The target is an HTH CENPB-type domain-containing protein from Leotiomycetes.

Target sequence: MNSNNQEARILLAIEAIHKDKKLSIRKAAMLYNIPRTTLRHRMEGLPLRTETRANRHNITELEEEVIVQYILDMDLRGFPPKLKNVEDMANDILESRGAKRVGKLWAHRFVKRRIELKTRFSRSGFD

Starting antibody Fv, numbered sequentially along each chain: VH: QVQLQESGPGLVKPSQTLSLTCSFSGFSASDDDTDIGWIRQPSGKGLEWLAYIYEDDDAYYNPSLKSRLTISKDTSKNQVSLKITSVTAADTAVYFCARAQAFTYDYWGQGTLVTVSS VL: DIQMTQSTSSLSASVGDRVTITCRASQRIHKYLAWYQQKPGKAVKLLIYYASRLDSGVPSRFSGSGSGTDYTLTISSLQQEDFATYFCQQPYAIRATFGQGTKLEIK

Predicted structure:
Amino acid sequence: MNSNNQEARILLAIEAIHKDKKLSIRKAAMLYNIPRTTLRHRMEGLPLRTETRANRHNITELEEEVIVQYILDMDLRGFPPKLKNVEDMANDILESRGAKRVGKLWAHRFVKRRIELKTRFSRSGFD
Amino acid sequence: QVQLQESGPGLVKPSQTLSLTCSFSGFSASDDDTDIGWIRQPSGKGLEWLAYIYEDDDAYYNPSLKSRLTISKDTSKNQVSLKITSVTAADTAVYFCARAQAFTYDYWGQGTLVTVSS
Amino acid sequence: DIQMTQSTSSLSASVGDRVTITCRASQRIHKYLAWYQQKPGKAVKLLIYYASRLDSGVPSRFSGSGSGTDYTLTISSLQQEDFATYFCQQPYAIRATFGQGTKLEIK
């Protein structure tokens, strides 16, 4: 299994568990194909805000793959993404590890350089 | 119907070990959704989380009290126990057990008062 | 450690009033926020989870909102049985932290 794919599934599972009181960690781990202990450890919040060296400003290559997989999954579900959603997700990842936000052009450049996303954010007009 | 009830000694002398029991019904200690936490509230003060035990007995403790706390589960009795060693007056509080999902506590016991006094 | 702050410790209100109670987290908690009601001699009751979702059996006059660090609990038309203490709690991490509580009293 691609490790970038696993990160996206972990983030989706965590949000699903918090949104739905009837969804246990065990069931979410099964549904999202994640090792139960991995999911549990990620939910426990370690290490969320104590890593000063993790305060790097740039999204890592692994984190970029999480964003790509999330966007593709939401698009398949009929929720096509906007550039603001891409920016918001990047900043949510950065905040979870105590890092600084991306620059205002980051989402635009990200979508243009990722082939998986390029056709989904095609020019909507001459503006 | 989900119910939880705490039981404890009422009065404990300083330096002794405080033992608390949470008895519950309407779900089983062996069910996948049976995480239990302990929370306490000193008189007129806020709530302080103490410990969390997963359905498979994996346990986590408040770091400020970690060396004094032990949480355990007795599945056959549908009970969870908490022990706090070397108690002081600062441990005087109402003690609650509560069922948890994703660290949100959806059913609580009524609480049991424990007073630490010589 | 995520600190939860309820800046108001006590509110006075009358039956029928609209009441808003606020809660602030020391960092973003991504709507992972629960509200509880506590009355003397009774079990604490979960009202709202995930910032805005009502727990089963909670009257519709209760609502929650917020994002980031700032969250609110609103009671749209206060009833006699709503006089209680209200706590927020973050389930963002396993180490739960609670606001200090807001006591809602009869005016």

All structures and binding outcomes described here are computed predictions, not measurements.

## Mutant 1: H:Y54D

The replacement H:Y54D is computed to be strongly unfavorable. (H: and L: mark the antibody's heavy and light chains; target residues have no prefix.) In CDR-H2, H:Y54 lies against R40 and hydrogen-bonds to E44. With aspartate, no reliable binding pose emerges, plausibly because it removes the ring and brings a negative charge near E44.

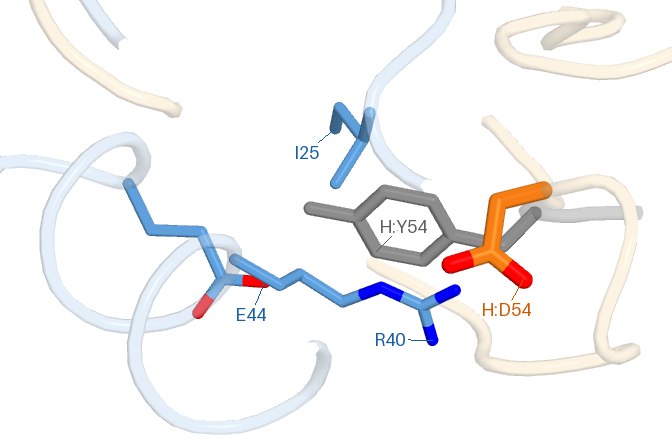
H:Y54D overlaid on the earlier pose near I25, R40 and E44, with the old side chain gray, the new one orange and target residues blue. The close-ups each come from a single predicted structure, whose polar contacts are dashed; some don't hold up in repeat predictions, and the text doesn't count them.

## Mutant 2: H:A102S

H:A102S ranks far lower than the starting design. The alanine methyl group in CDR-H3 rests against H18, whereas the serine mutant cannot be placed with confidence. Burying a hydroxyl without a hydrogen-bond partner is costly, which may be the problem here.

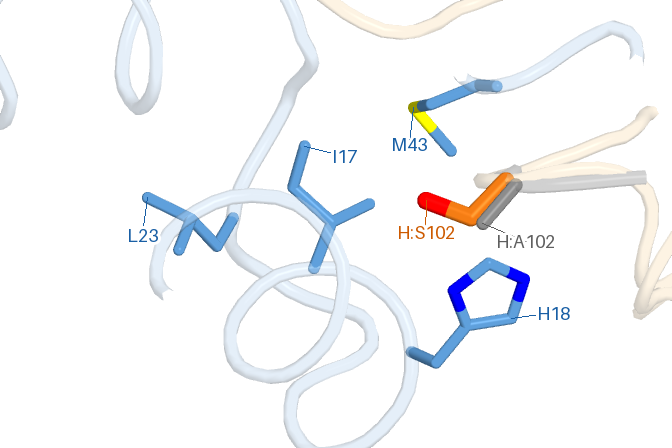
H:A102S overlaid on the earlier pose, with I17, H18, L23 and M43.

## Mutant 3: L:D55L

L:D55L is predicted to be tolerated, with no clear gain, and is not kept. The CDR-L2 aspartate forms a salt bridge with K21, while leucine makes no lasting contact. H:D106 also loses its packing and salt bridge with K21, but H:Q101 gains hydrogen bonds to that residue, which may compensate.

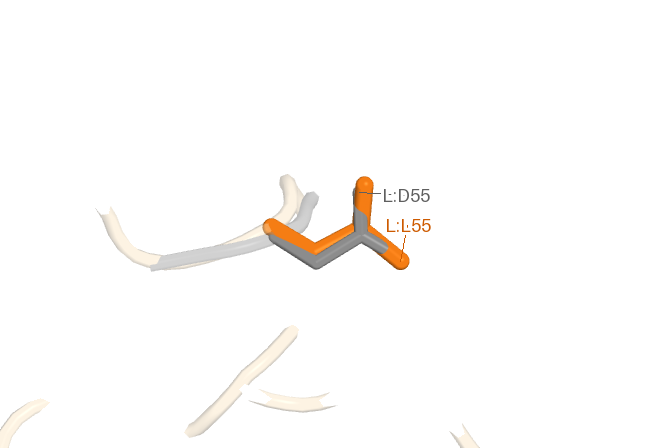
L:D55L, with the old binder overlaid on the new pose and no target residue close enough to draw.

## Mutant 4: H:Y54M

Predicted affinity falls sharply with H:Y54M, and the pose becomes uncertain. Methionine is uncharged and hydrophobic, but offers neither a flat ring for R40 nor a hydroxyl for E44. Taken with the aspartate result, this suggests that losing tyrosine's own features is enough to do the damage.

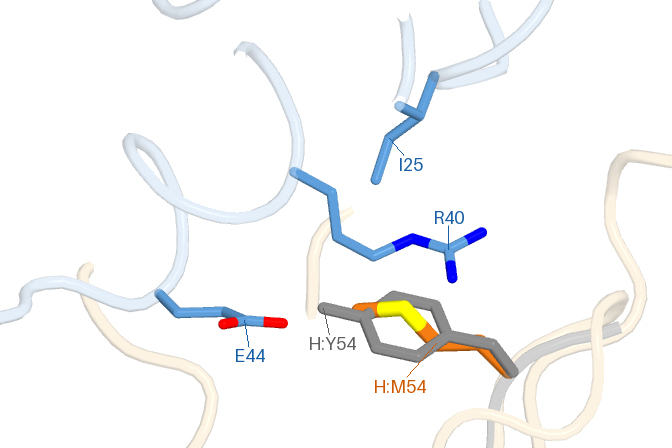
H:Y54M overlaid on the earlier pose, with I25, R40 and E44.

## Mutant 5: H:Q101D

With H:Q101D, the modelled interface deteriorates severely. The CDR-H3 glutamine lies against K21, so an acid might seem suitable, yet no dependable pose results. K21 already pairs with H:D106 and L:D55, and another carboxylate may overcrowd the site with negative charge.

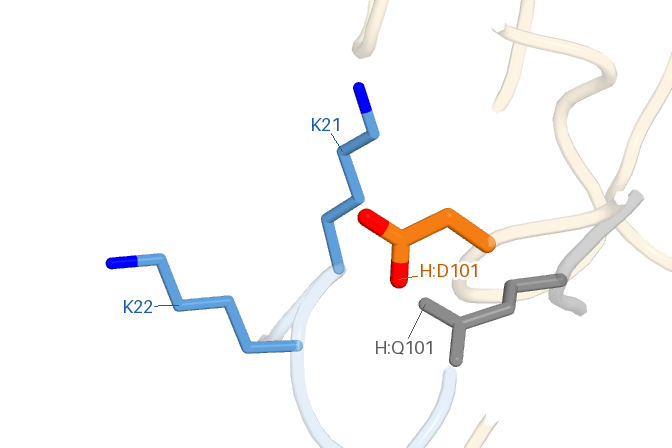
H:Q101D beside K21 and K22.

## Mutant 6: H:D56Y

H:D56Y is predicted to be highly damaging. H:D56 belongs to an acidic cluster in CDR-H2, forming a salt bridge to R40 alongside H:E55 and H:D58. Tyrosine removes a charge and adds bulk, and either could explain why the complex has no well-defined arrangement.

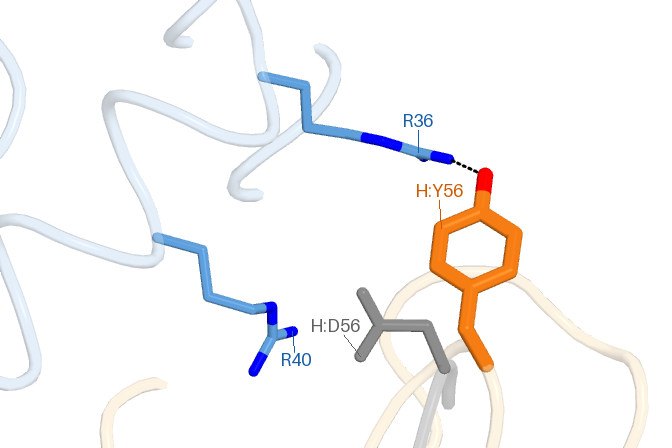
H:D56Y beside R36 and R40.

## Mutant 7: H:A102V

H:A102V ranks lower than the start, though the drop is smaller than with serine. Alanine's contact with H18 gives way to an uncertain pose. Valine is nonpolar but branched, so the two results suggest a tight space that accepts neither added polarity nor added volume.

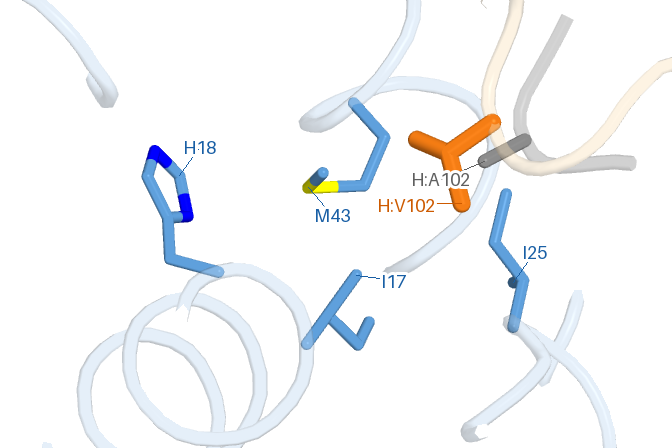
H:A102V among I17, H18, I25 and M43.

## Mutant 8: L:R28W

Predicted affinity rises with L:R28W, which becomes the best design so far. The CDR-L1 arginine only grazes E95, whereas tryptophan lies against T52 and R97. Its broad ring probably supplies useful packing surface, and dropping a positive charge may ease the approach to R97.

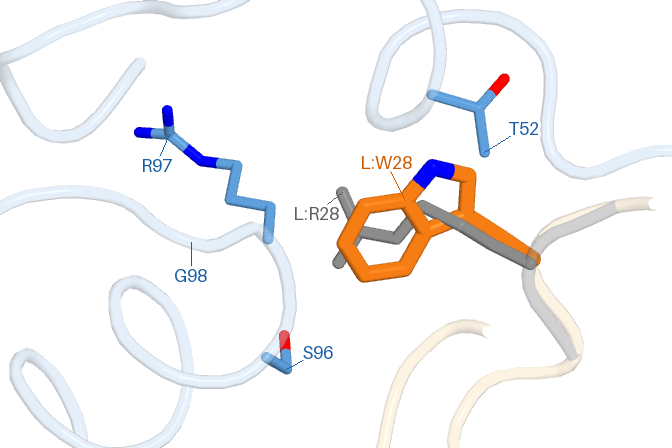
L:R28W with T52, S96, R97 and G98, the old binder overlaid on the new pose.

## Mutant 9: H:F103R

Added to the design carrying L:W28, H:F103R is computed to be very unfavorable. The CDR-H3 phenylalanine covers the helical residues M43 and E44. Arginine could in principle pair with E44, but gives no trustworthy pose, suggesting that nonpolar packing matters more here than a complementary charge.

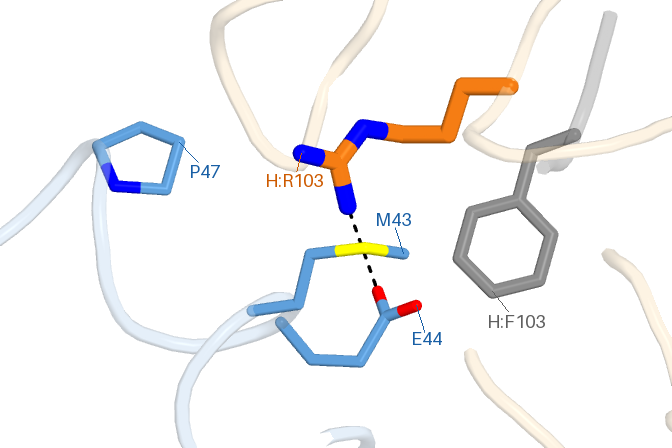
H:F103R beside M43, E44 and P47.

## Mutant 10: L:K31S

L:K31S leaves the ranking essentially unchanged and is not carried forward. Neither lysine nor serine at this CDR-L1 position touches the target consistently, which fits a neutral result. Elsewhere, H:Y60 regains a hydrogen bond to E44 seen in the starting design, without evident benefit.

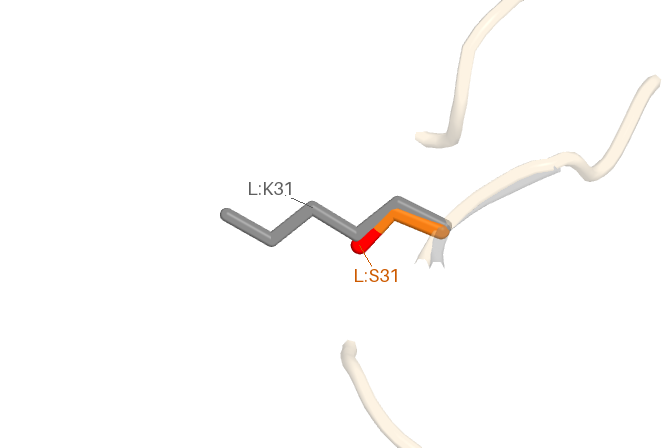
L:K31S, with the old binder overlaid on the new pose and no target residue within drawing range.

## Mutant 11: H:A102S with L:W28

H:A102S, now in the L:W28 background, is again predicted to be very damaging. Alanine here nestles against both I17 and H18, and serine leaves the binding mode unresolved. The extra light-chain packing apparently cannot offset a polar group at this spot.

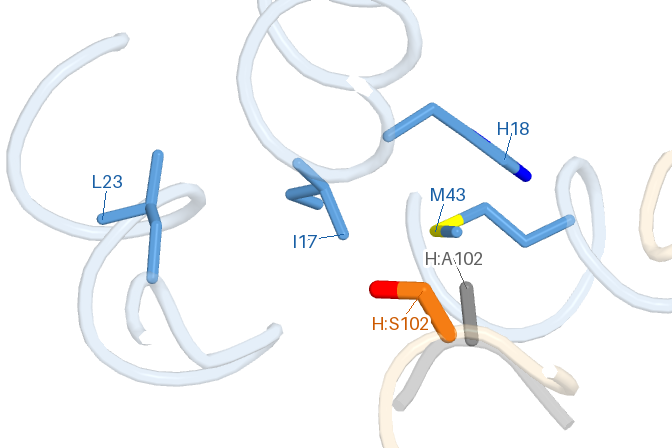
H:A102S among I17, H18, L23 and M43.

## Mutant 12: L:Y49W

The modelled interface deteriorates greatly with L:Y49W. Although it is a framework residue, L:Y49 presses directly against K21. Tryptophan preserves aromatic character but yields no credible pose, perhaps because its larger ring does not fit among the side chains surrounding that lysine.

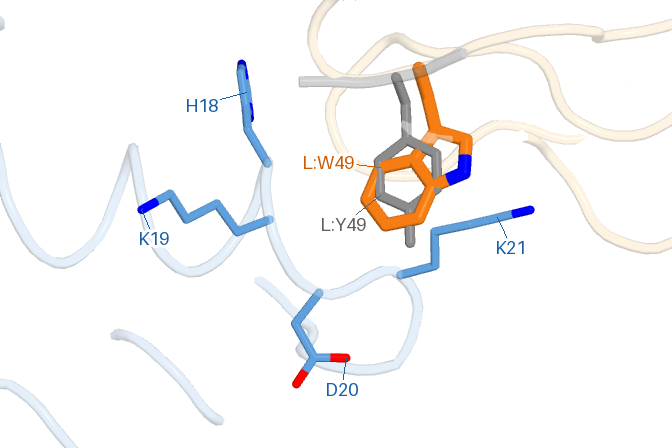
L:Y49W beside H18, K19, D20 and K21.

## Mutant 13: H:D56Q

H:D56Q ranks far below the best design so far. Glutamine can form hydrogen bonds but cannot replace the salt bridge to R40, and the antibody's placement becomes unreliable. Since both glutamine and tyrosine fare badly, the lost negative charge is the simplest shared explanation.

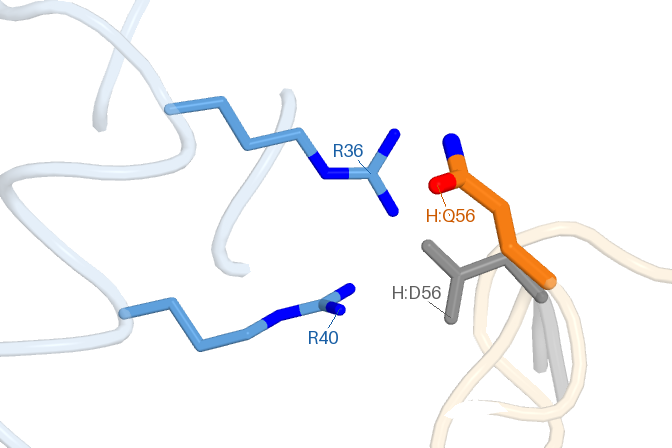
H:D56Q overlaid on the earlier pose, with R36 and R40.

## Mutant 14: L:H30N

L:H30N is predicted to be advantageous and is kept alongside L:R28W. The CDR-L1 histidine has no persistent contact, and asparagine only brushes E15 and S96. The hydrogen bond from H:Y60 to E44 returns, but it also does so in neutral mutant 10. The contacts therefore do not clearly explain the gain.

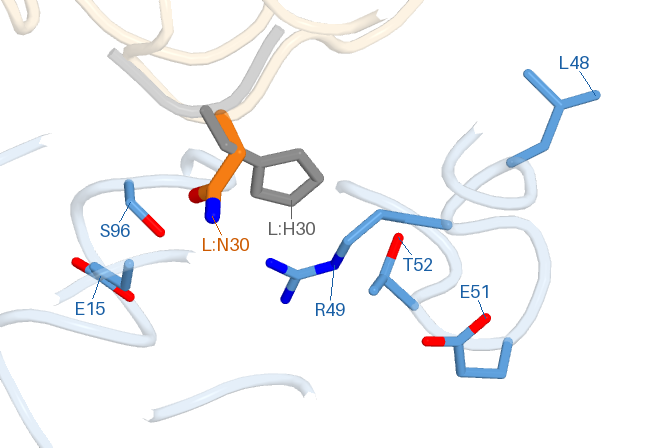
L:H30N with E15, L48, R49, E51, T52 and S96.

## Mutant 15: L:W28R

Predicted affinity falls with the reversion L:W28R, so tryptophan stays. In this background the ring rests on S96 and R97, while arginine finds no stable partner. Tryptophan is thus preferred with either histidine or asparagine at L:30, and contact with R97 is common to both cases.

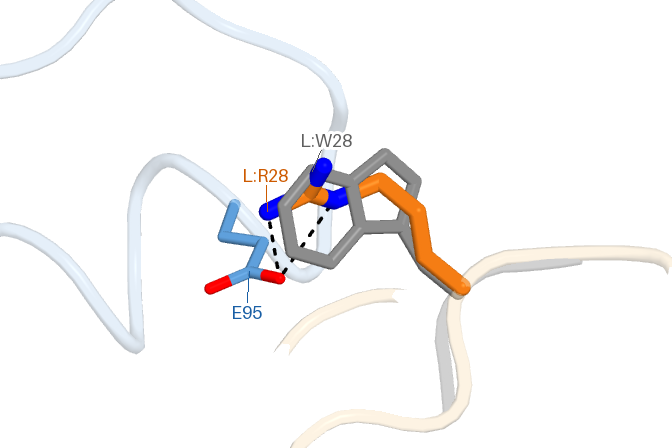
L:W28R near E95, the old binder overlaid on the new pose.

## Mutant 16: H:Q101H

The modelled interface improves with H:Q101H, and the replacement is kept. Glutamine lies against K21 and hydrogen-bonds to its backbone. Histidine retains both interactions and adds hydrogen bonds to the backbones of I17 and D20. Its ring can donate hydrogen bonds to the carbonyls exposed at a helix end, which may be why it suits a position where aspartate does not. Elsewhere, a close approach between the positive charges of L:R53 and K19 disappears, as does the packing of L:P91 against H18.

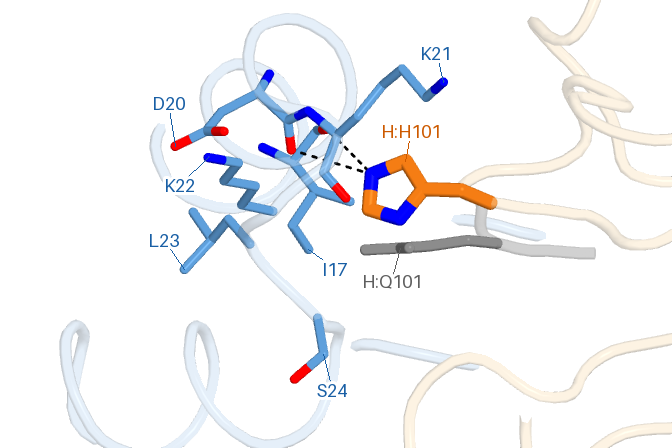
H:Q101H with I17, D20, K21, K22, L23 and S24.

## The final design and the target's preferences

The best design overall is mutant 16, which carries H:Q101H/L:R28W/L:H30N. It ranks far higher than the start, although its interface is predicted with only moderate confidence.

Final sequence: VH: QVQLQESGPGLVKPSQTLSLTCSFSGFSASDDDTDIGWIRQPSGKGLEWLAYIYEDDDAYYNPSLKSRLTISKDTSKNQVSLKITSVTAADTAVYFCARAHAFTYDYWGQGTLVTVSS VL: DIQMTQSTSSLSASVGDRVTITCRASQWINKYLAWYQQKPGKAVKLLIYYASRLDSGVPSRFSGSGSGTDYTLTISSLQQEDFATYFCQQPYAIRATFGQGTKLEIK

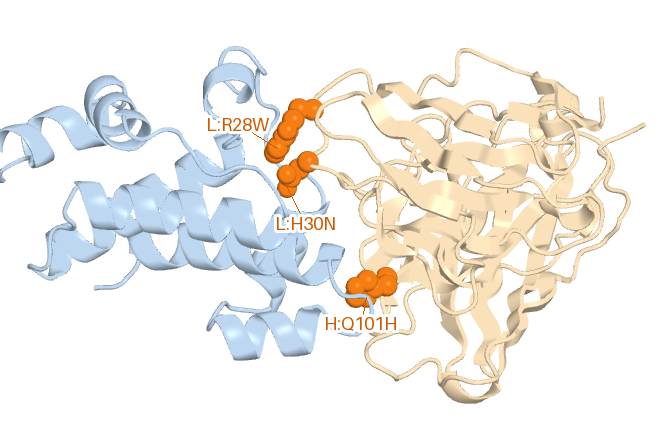
The whole final complex, with the target pale blue, the binder pale orange and side chains that differ from the start as orange spheres.

Around R36, R40, M43 and E44, the predictions favor acids combined with aromatic rings. H:E55, H:D56 and H:D58 form salt bridges to R40, with H:E55 also reaching R36, while H:D32 pairs with R26. H:Y54 and H:Y60 hydrogen-bond to E44, and H:F103 covers M43 and E44. Of these, only H:Y54, H:D56 and H:F103 are tested by replacement; the others' roles rest on modelled contacts alone.

Along I14 to K21, they favor a close fit: a small nonpolar alanine at H:102, a histidine at H:101 that reaches the target backbone, and tyrosine at L:49. L:Y32 and L:Y50 lie against H18, and H:D106 and L:D55 pair with K21, although the latter acid is dispensable. In CDR-L1, the preferences are tryptophan at L:28, though its packing is not a steady feature of the final model, and asparagine at L:30, which there hydrogen-bonds to E15.

The predictions disfavor neutralizing H:D56, giving up the rings of H:Y54 or H:F103, making H:A102 polar or larger, enlarging L:Y49, and placing an acid at H:101. A nearby opposite charge on the target is not, by itself, a reason to expect a charged replacement to help.